# Design review: a minibinder against a metallo-beta-lactamase domain protein

The surface covered by this binder, on a bacterial metallo-beta-lactamase domain-containing protein, was a stretch of largely hydrophobic strands bordered by loops and helices. The 90-residue minibinder lay across it with its N-terminal loop and first two helices. All structures and binding effects here were computed, not measured, and may be mistaken.

Target sequence: MIAHLTPGHTKGCTTWTTKIRDGKKIYDVVFVGSQSVLDYKFVGQESYPGITSDFERSFALLNHLPCDIFLASHGSFFHFVKKHEGLLRGDANAFIDPDGYKTYLRESEHEFRNKVAQQKTAQK

Starting binder sequence: QRRVSNEPLAEVLMNLYEHVLKYGEGSLILLRIFLVALKQVIKQADDGDADEEMVKVFLKMLDELEKSPNKEIAKIVKEYKKEFEELIKQ

Predicted starting complex, target first:
């Protein structure tokens, strides 16, 4: 299992990756550290020094991680309830969701960039 | 200095156990994900009181999964439990 520092949401936010064998198939699994963009200051006096560059570098790293299955601290980030219902209906592959990982990152990065842009517009 | 956090691993472990695995509802893929995450959390644990209590909580989860009404979960957990016991001795 591999640790990747992905700071921004917190200074210590960490993403973990591993490979899981199931028969002859090997899956890339990402335990994604939260990429939630709270009411941080990104322009001027940052909420912590370097938070803006941390988010930028973290998104760049996360976008290059191979991923078949992603999980997070909050089930809603990876649609846990829907996927669990799929398992109960007999879909053994319900948690395989590489497109969901890409969507999670894209939406989180969009929120980050919107907040940066809004704060640049508000600066005096 | 930034310190690695096992927070996403620990939270995933808790959620998978509490909502899926303890009811025998998981897939083999989810069970393997749980076991790999648990192995890493145990390897990262230090000798502090908080980490010792966390390890005890997670070992209790293994004991409960060994008793799972899902015989396939129980069998795989029995096979892996020896590895985790060896890991704790280190």
């Amino acid at each position: 299992m591999i640790a990747h520092l992905t700071p921004g949401h917190t200074k210590g936010c960490t993403t973990w990756t591993t490979k899981i064998r199931d028969g002859k198939k090997i899956y890339d699994v990402v335990f994604v550290g939260s990429q939630s963009v709270l009411d941080y200051k990104f322009v001027g006096q940052e909420s912590y020094p370097g938070i803006t560059s941390d988010f930028e570098r973290s998104f760049a790293l996360l976008n290059h991680l191979p991923c078949d299955i992603f999980l997070a601290s909050h089930g809603s980030f990876f649609h846990f309830v829907k996927k669990h219902e799929g398992l109960l209906r007999g879909d053994a592959n319900a948690f395989i969701d590489p497109d969901g990982y890409k969507t999670y990152l894209r939406e989180s990065e969009h929120e980050f960039r919107n907040k940066v842009a809004q704060q640049k517009t508000a600066q005096k | 200095q930034r310190r690695v956090s096992n927070e996403p691993l620990a939270e995933v472990l808790m959620n998978l156990y509490e909502h899926v695995l303890k009811y025998g509802e998981g897939s083999l893929i989810l069970l393997r994900i749980f076991l790999v995450a648990l192995k890493q959390v145990i390897k990262q644990a230090d000798d502090g009181d908080a980490d010792e209590e966390m390890v005890k909580v997670f070992l209790k989860m293994l004991d409960e999964l060994e008793k799972s009404p899902n015989k396939e979960i129980a069998k795989i957990v029995k096979e892996y439990k020896k590895e985790f016991e060896e890991l704790i001795k280190q």

Each trial edited the baseline, meaning the best design up to that point, and was compared with it.

## Helix 1 and the loop that follows

Trial 1 made P8V and N15M in helix 1. Binder Pro8 had only grazed target Thr14, Trp16 and Phe31 through Gly33, while Asn15 had hydrogen-bonded to the backbone of target Ser73. In predicted binding, the pair made the binder superior to the baseline, and both edits were carried forward. Val8 settled against target Phe31 and Ala72, and Met15 reached target His74, Gly75, Phe78 and Phe80. The added nonpolar contact probably outweighed the lost hydrogen bond, though neither edit was tested alone.

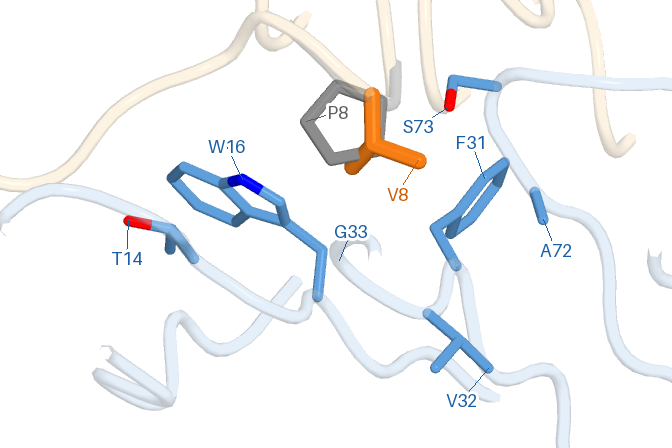
P8V near target Trp16, Phe31 and Ala72, with the old side chain gray, the new one orange and target residues blue. These views use one predicted model apiece and draw its polar contacts as dashes; the description keeps to bonds found in a majority of the models.

Trial 2 combined H19M in helix 1 with E25V in the next loop. Binder His19 had rested on target Phe80, and Glu25 had hydrogen-bonded to target His84 and touched Leu88. There was reason to expect neither stronger nor weaker binding, so the baseline stood. Met19 still met target Phe80 and Val25 still met target Leu88, suggesting that the hydrogen bond contributed little.

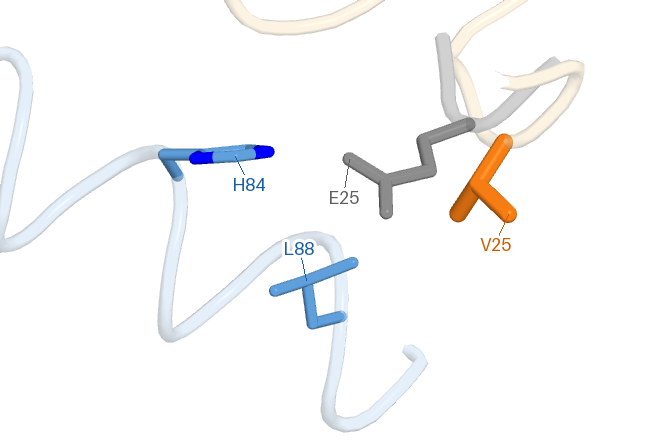
E25V beside target His84 and Leu88.

## The target's strands and their rim

Trial 3 paired S5D with Y23H. Binder Ser5, in the N-terminal loop, had formed backbone hydrogen bonds with target Thr14 and Trp16, whereas Tyr23 in helix 1 had no stable partner. Predicted affinity was retained, and neither edit was adopted. Asp5 kept the same bonds, as main-chain interactions often allow, and binder His23 stayed off the target.

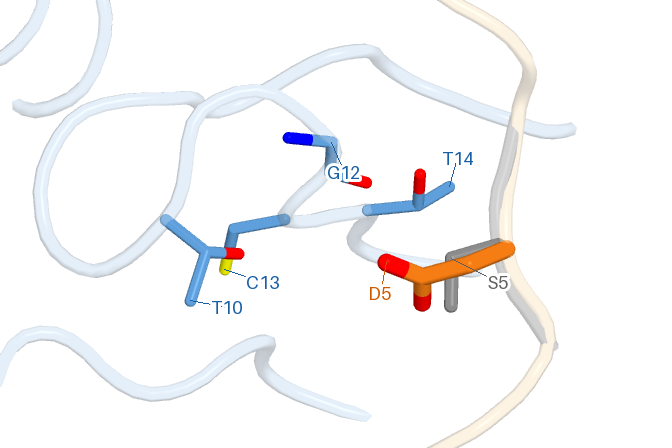
S5D near target Thr10, Gly12, Cys13 and Thr14.

Trial 4 made S5R at that backbone-bonded position and I33D in helix 2, where Ile33 had nestled among target Val29, Phe31, Ile69 and Leu71. As modelled, the binder was far inferior to the baseline, and the edits were dropped. It could not be placed reliably on the target, leaving its contacts unknown. Burying a carboxylate among hydrophobic side chains was the likeliest cause, although binder Arg5 could have contributed.

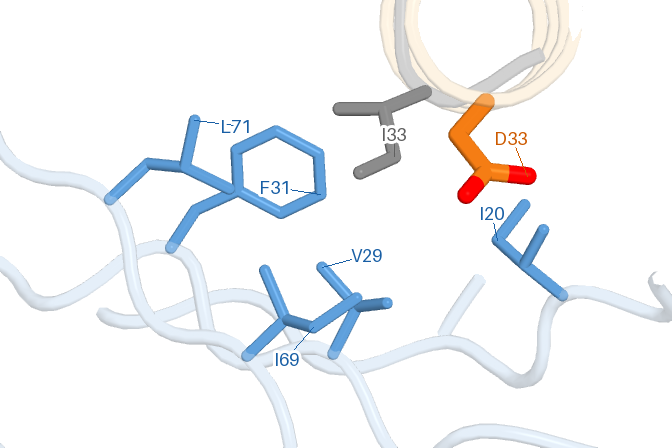
I33D, laid onto the earlier design's pose, among target Ile20, Val29, Phe31, Ile69 and Leu71.

Trial 5 introduced V20Y and R32D. Binder Val20 in helix 1 had touched target Phe80 and His84, and Arg32 in helix 2 had lain against target Ile20 while bonding to the backbone of target Arg21. Binding was expected to be about as strong as before, and the baseline stayed. Tyr20 had no lasting contact, Asp32 only brushed target Arg21, and binder Arg2 lost its contacts, including a salt bridge to target Asp54. New contacts from binder Leu16, Tyr23 and Leu30 to target Phe80, His84 and Leu87, respectively, may have compensated.

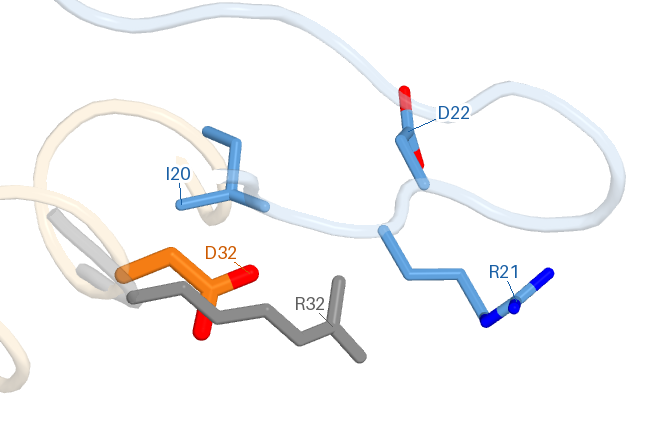
R32D beside target Ile20, Arg21 and Asp22.

Trial 6 made L9K and E25D. Binder Leu9 in helix 1 had sat against target Met1, Trp16 and Phe31, and Glu25 against target His84 and Leu88. Predicted affinity was greatly diminished, and the pair was discarded. Lys9 only skimmed target Trp16, and Asp25 scarcely reached target Leu87. Binder Arg2 again lost its contacts, though Val8 gained target Ser73 and His19 gained target His84. Since position 25 had tolerated valine, placing lysine in a hydrophobic site seemed the more probable cause.

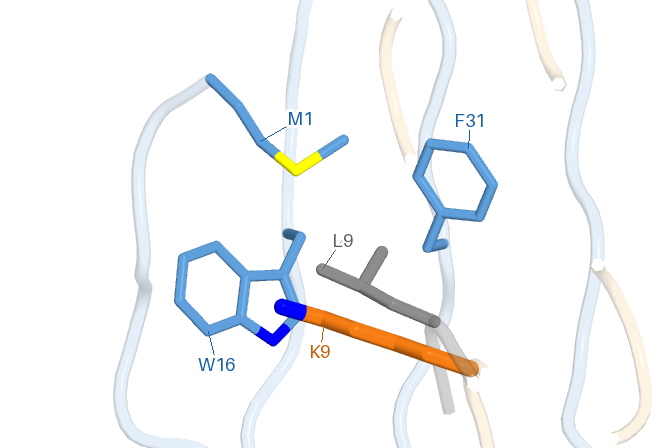
L9K facing target Met1, Trp16 and Phe31.

Trial 7 combined N6L with L9I. Binder Asn6 had made glancing contact with target Trp16, part of the patch occupied by binder Leu9. The edits presumably left binding on par with the baseline and were not kept. Leu6 leaned on target Trp16, Ile9 preserved the leucine's contacts, and binder Gln40 gained a hydrogen bond to the backbone of target Met1. Either branched hydrophobic residue apparently suited position 9, while the added contacts brought no evident benefit.

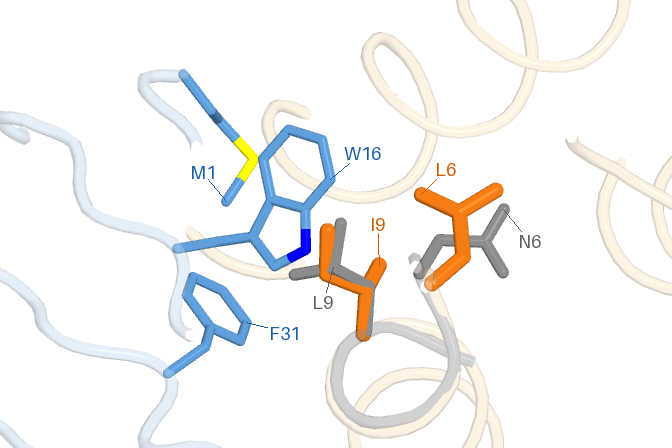
L9I and N6L near target Met1, Trp16 and Phe31.

## Along helix 2

Trial 8 made I29T and Q44R at opposite ends of helix 2. Binder Ile29 had touched target Asp22 and Tyr27, and Gln44 had touched target Trp16. There was no reason to expect stronger or weaker binding, and the baseline was unchanged. Thr29 hydrogen-bonded to target Asp22, perhaps offsetting the lost packing, and Arg44 remained against target Trp16.

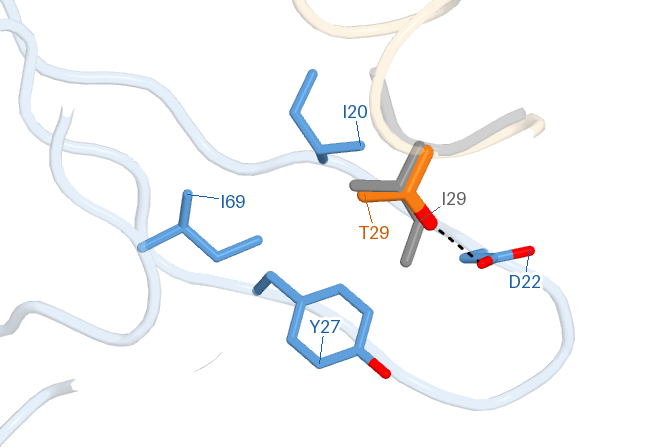
I29T among target Ile20, Asp22, Tyr27 and Ile69.

Trial 9 paired V4L with I29D. Binder Val4 had contacted target Ala3, Thr14 and Trp16, while Ile29 lay by target Asp22 and Tyr27. Computed affinity fell far below the baseline's, so both edits were rejected. No dependable bound arrangement emerged. Repulsion between binder Asp29 and target Asp22 was a plausible reason, consistent with the tolerance of uncharged threonine, but the effect of V4L was not separated out.

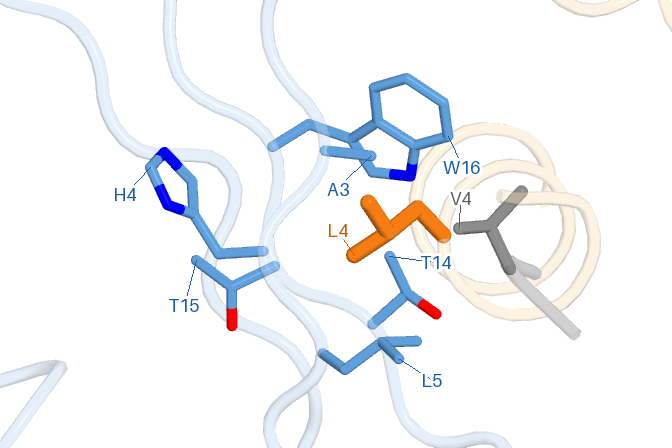
V4L, laid onto the earlier design's pose, near target Ala3, Leu5, Thr14 and Trp16.

Trial 10 introduced R32K and Q40M. Binder Arg32 had engaged target Ile20 and the Arg21 backbone, and Gln40 had lain against target Met1 and Trp16. In modelled binding the variant was level with the baseline, which stayed. Both new residues reproduced the old contacts, probably because lysine also offers a long chain with a hydrogen-bond donor, and methionine is close to glutamine in size.

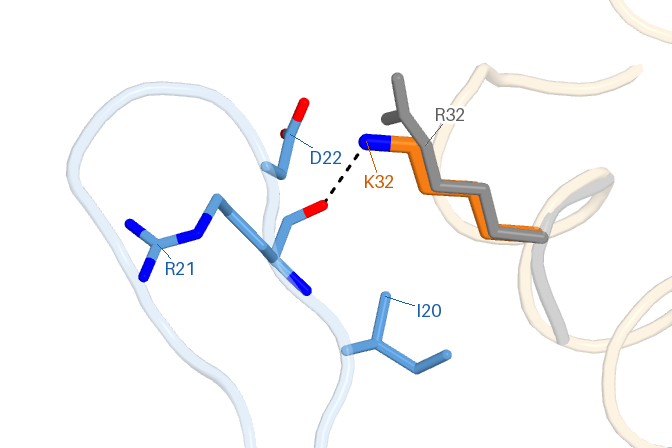
R32K beside target Ile20, Arg21 and Asp22.

## The periphery and the N-terminal loop

Trial 11 made Y23H in helix 1 and M61K in helix 3. Neither binder Tyr23 nor Met61 had been in consistent contact with the target. There was reason to expect stronger binding, and this variant became the baseline. The new residues did not engage the target either. Elsewhere, binder Leu16, Ile29 and Leu30 gained target Phe80, Ile69 and Leu87, respectively, while binder Val12 lost target Ala72 and binder Glu25 lost target His84 and Leu88.

These contacts did not clearly explain the result, though a small shift of the helices was possible. Y23H had made no difference alongside S5D, which pointed toward M61K or the combination without isolating either.

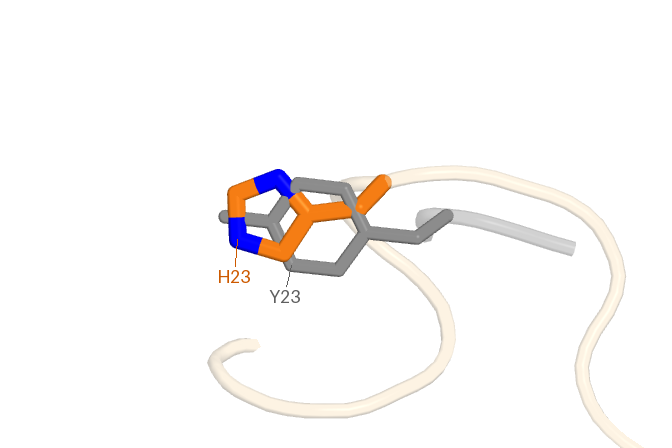
Y23H, with no target residue close enough to be drawn.

Trial 12 applied V4Y and Q40E to the new baseline. Binder Val4 had met target Ala3, Thr14 and Trp16, and Gln40 had met target Met1 and Trp16. Predicted affinity held steady, and the edits were set aside. Tyr4 exchanged target Trp16 for Leu5, and Glu40 kept the glutamine's partners. The sites seemed open enough to accept a ring and a charge, respectively.

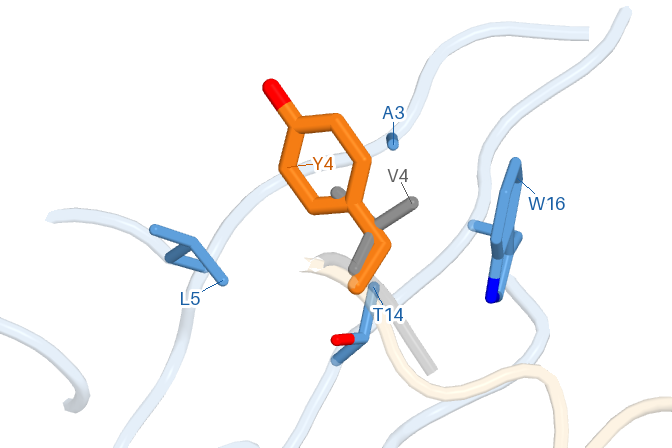
V4Y near target Ala3, Leu5, Thr14 and Trp16.

## Around target Phe80 and Trp16

Trial 13 combined E11A and H19M in helix 1, where Glu11 had touched target Ser73 and His19 had touched target Phe80. The binder was predicted to be on par with the baseline and did not replace it. Both contacts survived, suggesting that neither required a polar side chain.

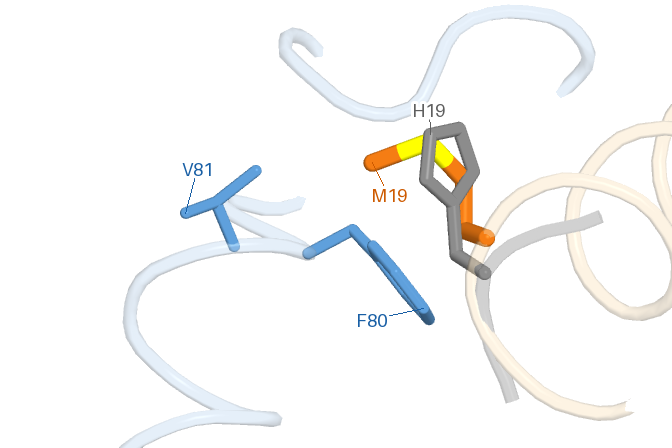
H19M beside target Phe80 and Val81.

Trial 14 joined H19M to Q40E, changing the binder histidine on target Phe80 and the glutamine on target Met1 and Trp16. Binding was expected to be neither stronger nor weaker, leaving the baseline in place. Met19 and Glu40 held those same partners, so the edits probably just exchanged equivalent packing.

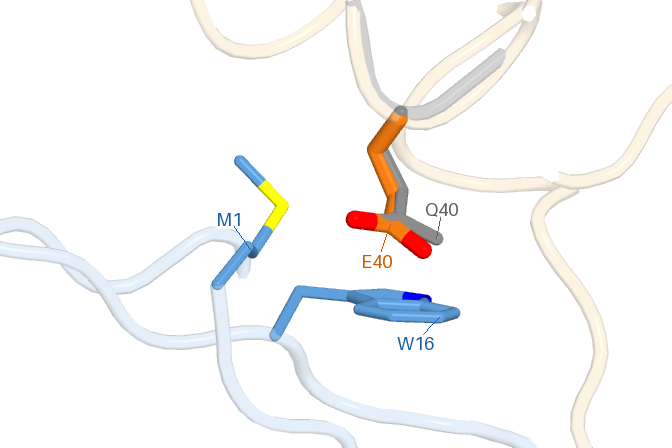
Q40E beside target Met1 and Trp16.

Trial 15 paired V4Y with H19M, replacing the binder valine on target Ala3, Thr14 and Trp16 and the histidine on target Phe80. Computed affinity was retained, and nothing was carried forward. This time Tyr4 added target Leu5 without giving up Trp16, while Met19 stayed on target Phe80. Extra contact at this edge appeared to be worth little.

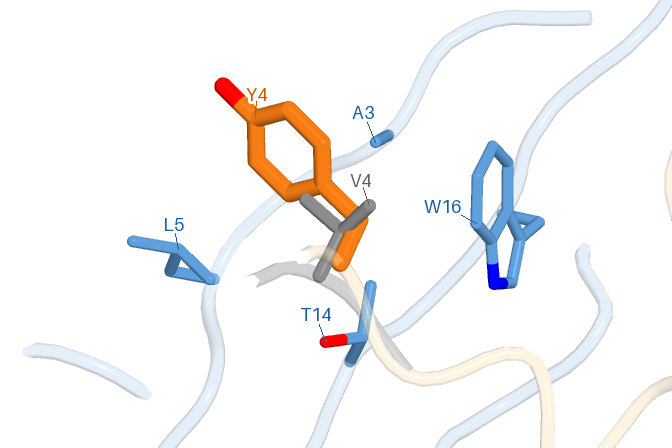
V4Y with target Ala3, Leu5, Thr14 and Trp16.

Trial 16 made L16F and H19M, at binder positions a helical turn apart that had both touched target Phe80. The variant presumably bound about as well as the baseline, which was kept. Both new residues contacted target Phe80, and Phe16 also reached target Leu71. There seemed to be room for a ring, but leucine may already have covered the site adequately.

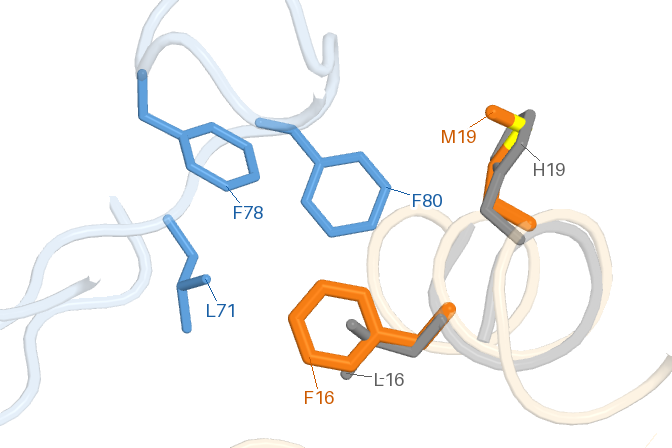
L16F and H19M near target Leu71, Phe78 and Phe80.

## The two ends of the interface

Trial 17 introduced E25V and I29L. In this baseline, binder Glu25 had no persistent partner, and Ile29 lay against target Asp22 and Ile69. No real change in binding was expected, and the pair was not adopted. Val25 remained free, while Leu29 kept the isoleucine's contacts and added target Tyr27. The result fitted the idea that position 29 accepted several uncharged shapes.

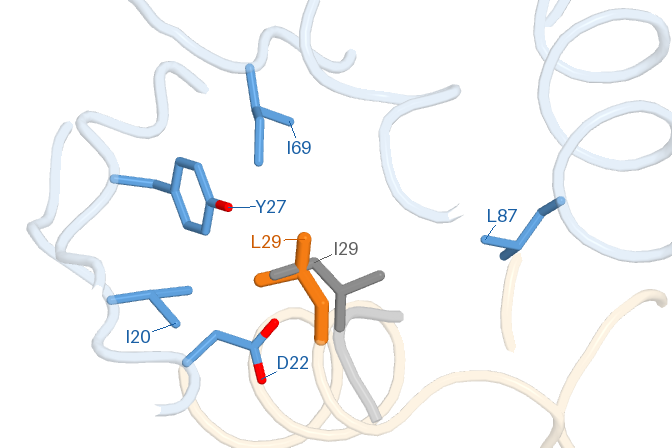
I29L among target Asp22, Tyr27 and Ile69.

Trial 18 combined S5D with L16F. Binder Ser5 had made backbone bonds with target Thr14 and Trp16, and binder Leu16 had rested on target Phe80. Predicted affinity was about that of the baseline, which stood. Asp5 preserved the bonds and binder Phe16 again spanned target Leu71 and Phe80, apparently with no more benefit together than in their earlier pairings.

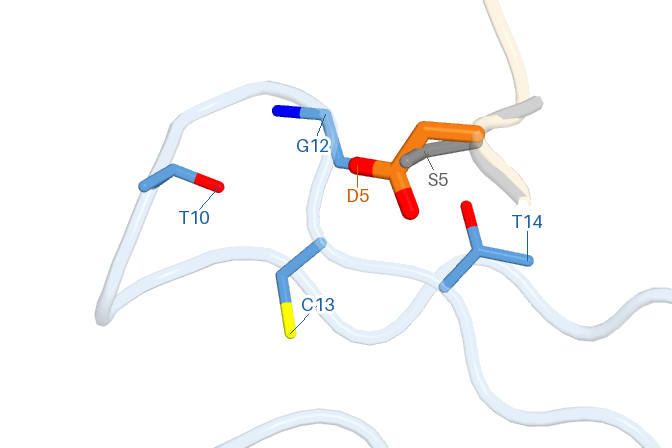
S5D with target Thr10, Gly12, Cys13 and Thr14.

## The whole interface

The best design was the one from trial 11, carrying P8V, N15M, Y23H and M61K. It was predicted to bind better than the starting design, and its interface was modelled with confidence.

Final binder sequence: QRRVSNEVLAEVLMMLYEHVLKHGEGSLILLRIFLVALKQVIKQADDGDADEEMVKVFLKKLDELEKSPNKEIAKIVKEYKKEFEELIKQ

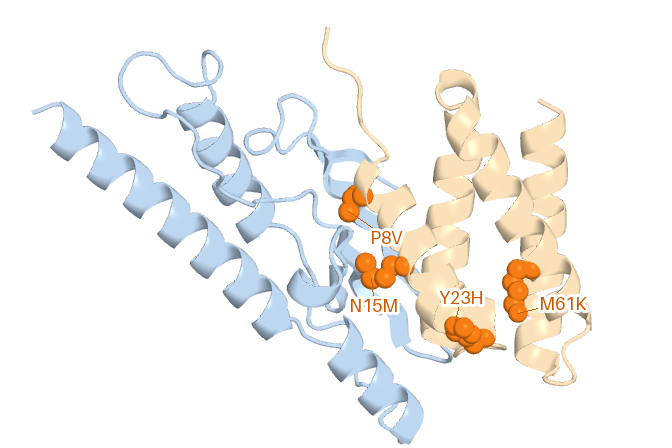
The final complex, with the target pale blue, the binder pale orange and side chains that differ from the start as orange spheres.

The predictions favored hydrophobic cover of the target's strands around Trp16, Phe31 and Leu71. On the binder, that meant valine at 8, leucine or isoleucine at 9, and the retained Val12 and Ile33. They also favored the design with binder Met15 reaching target Phe78 and Phe80, supported by leucine or phenylalanine at 16. Binder Val8 and Met15 were supported only as a pair, as were His23 and Lys61 outside the contact surface.

The rim was more permissive. Binder position 5 bonded through the backbone as serine or aspartate, and positions 4, 11, 19, 20, 25, 32, 40 and 44 each accepted a substitution without predicted gain. The predictions argued most strongly against charge in the hydrophobic center, such as lysine at binder position 9 or aspartate at 33, and against aspartate at 29 beside target Asp22, although each warning came from a paired edit.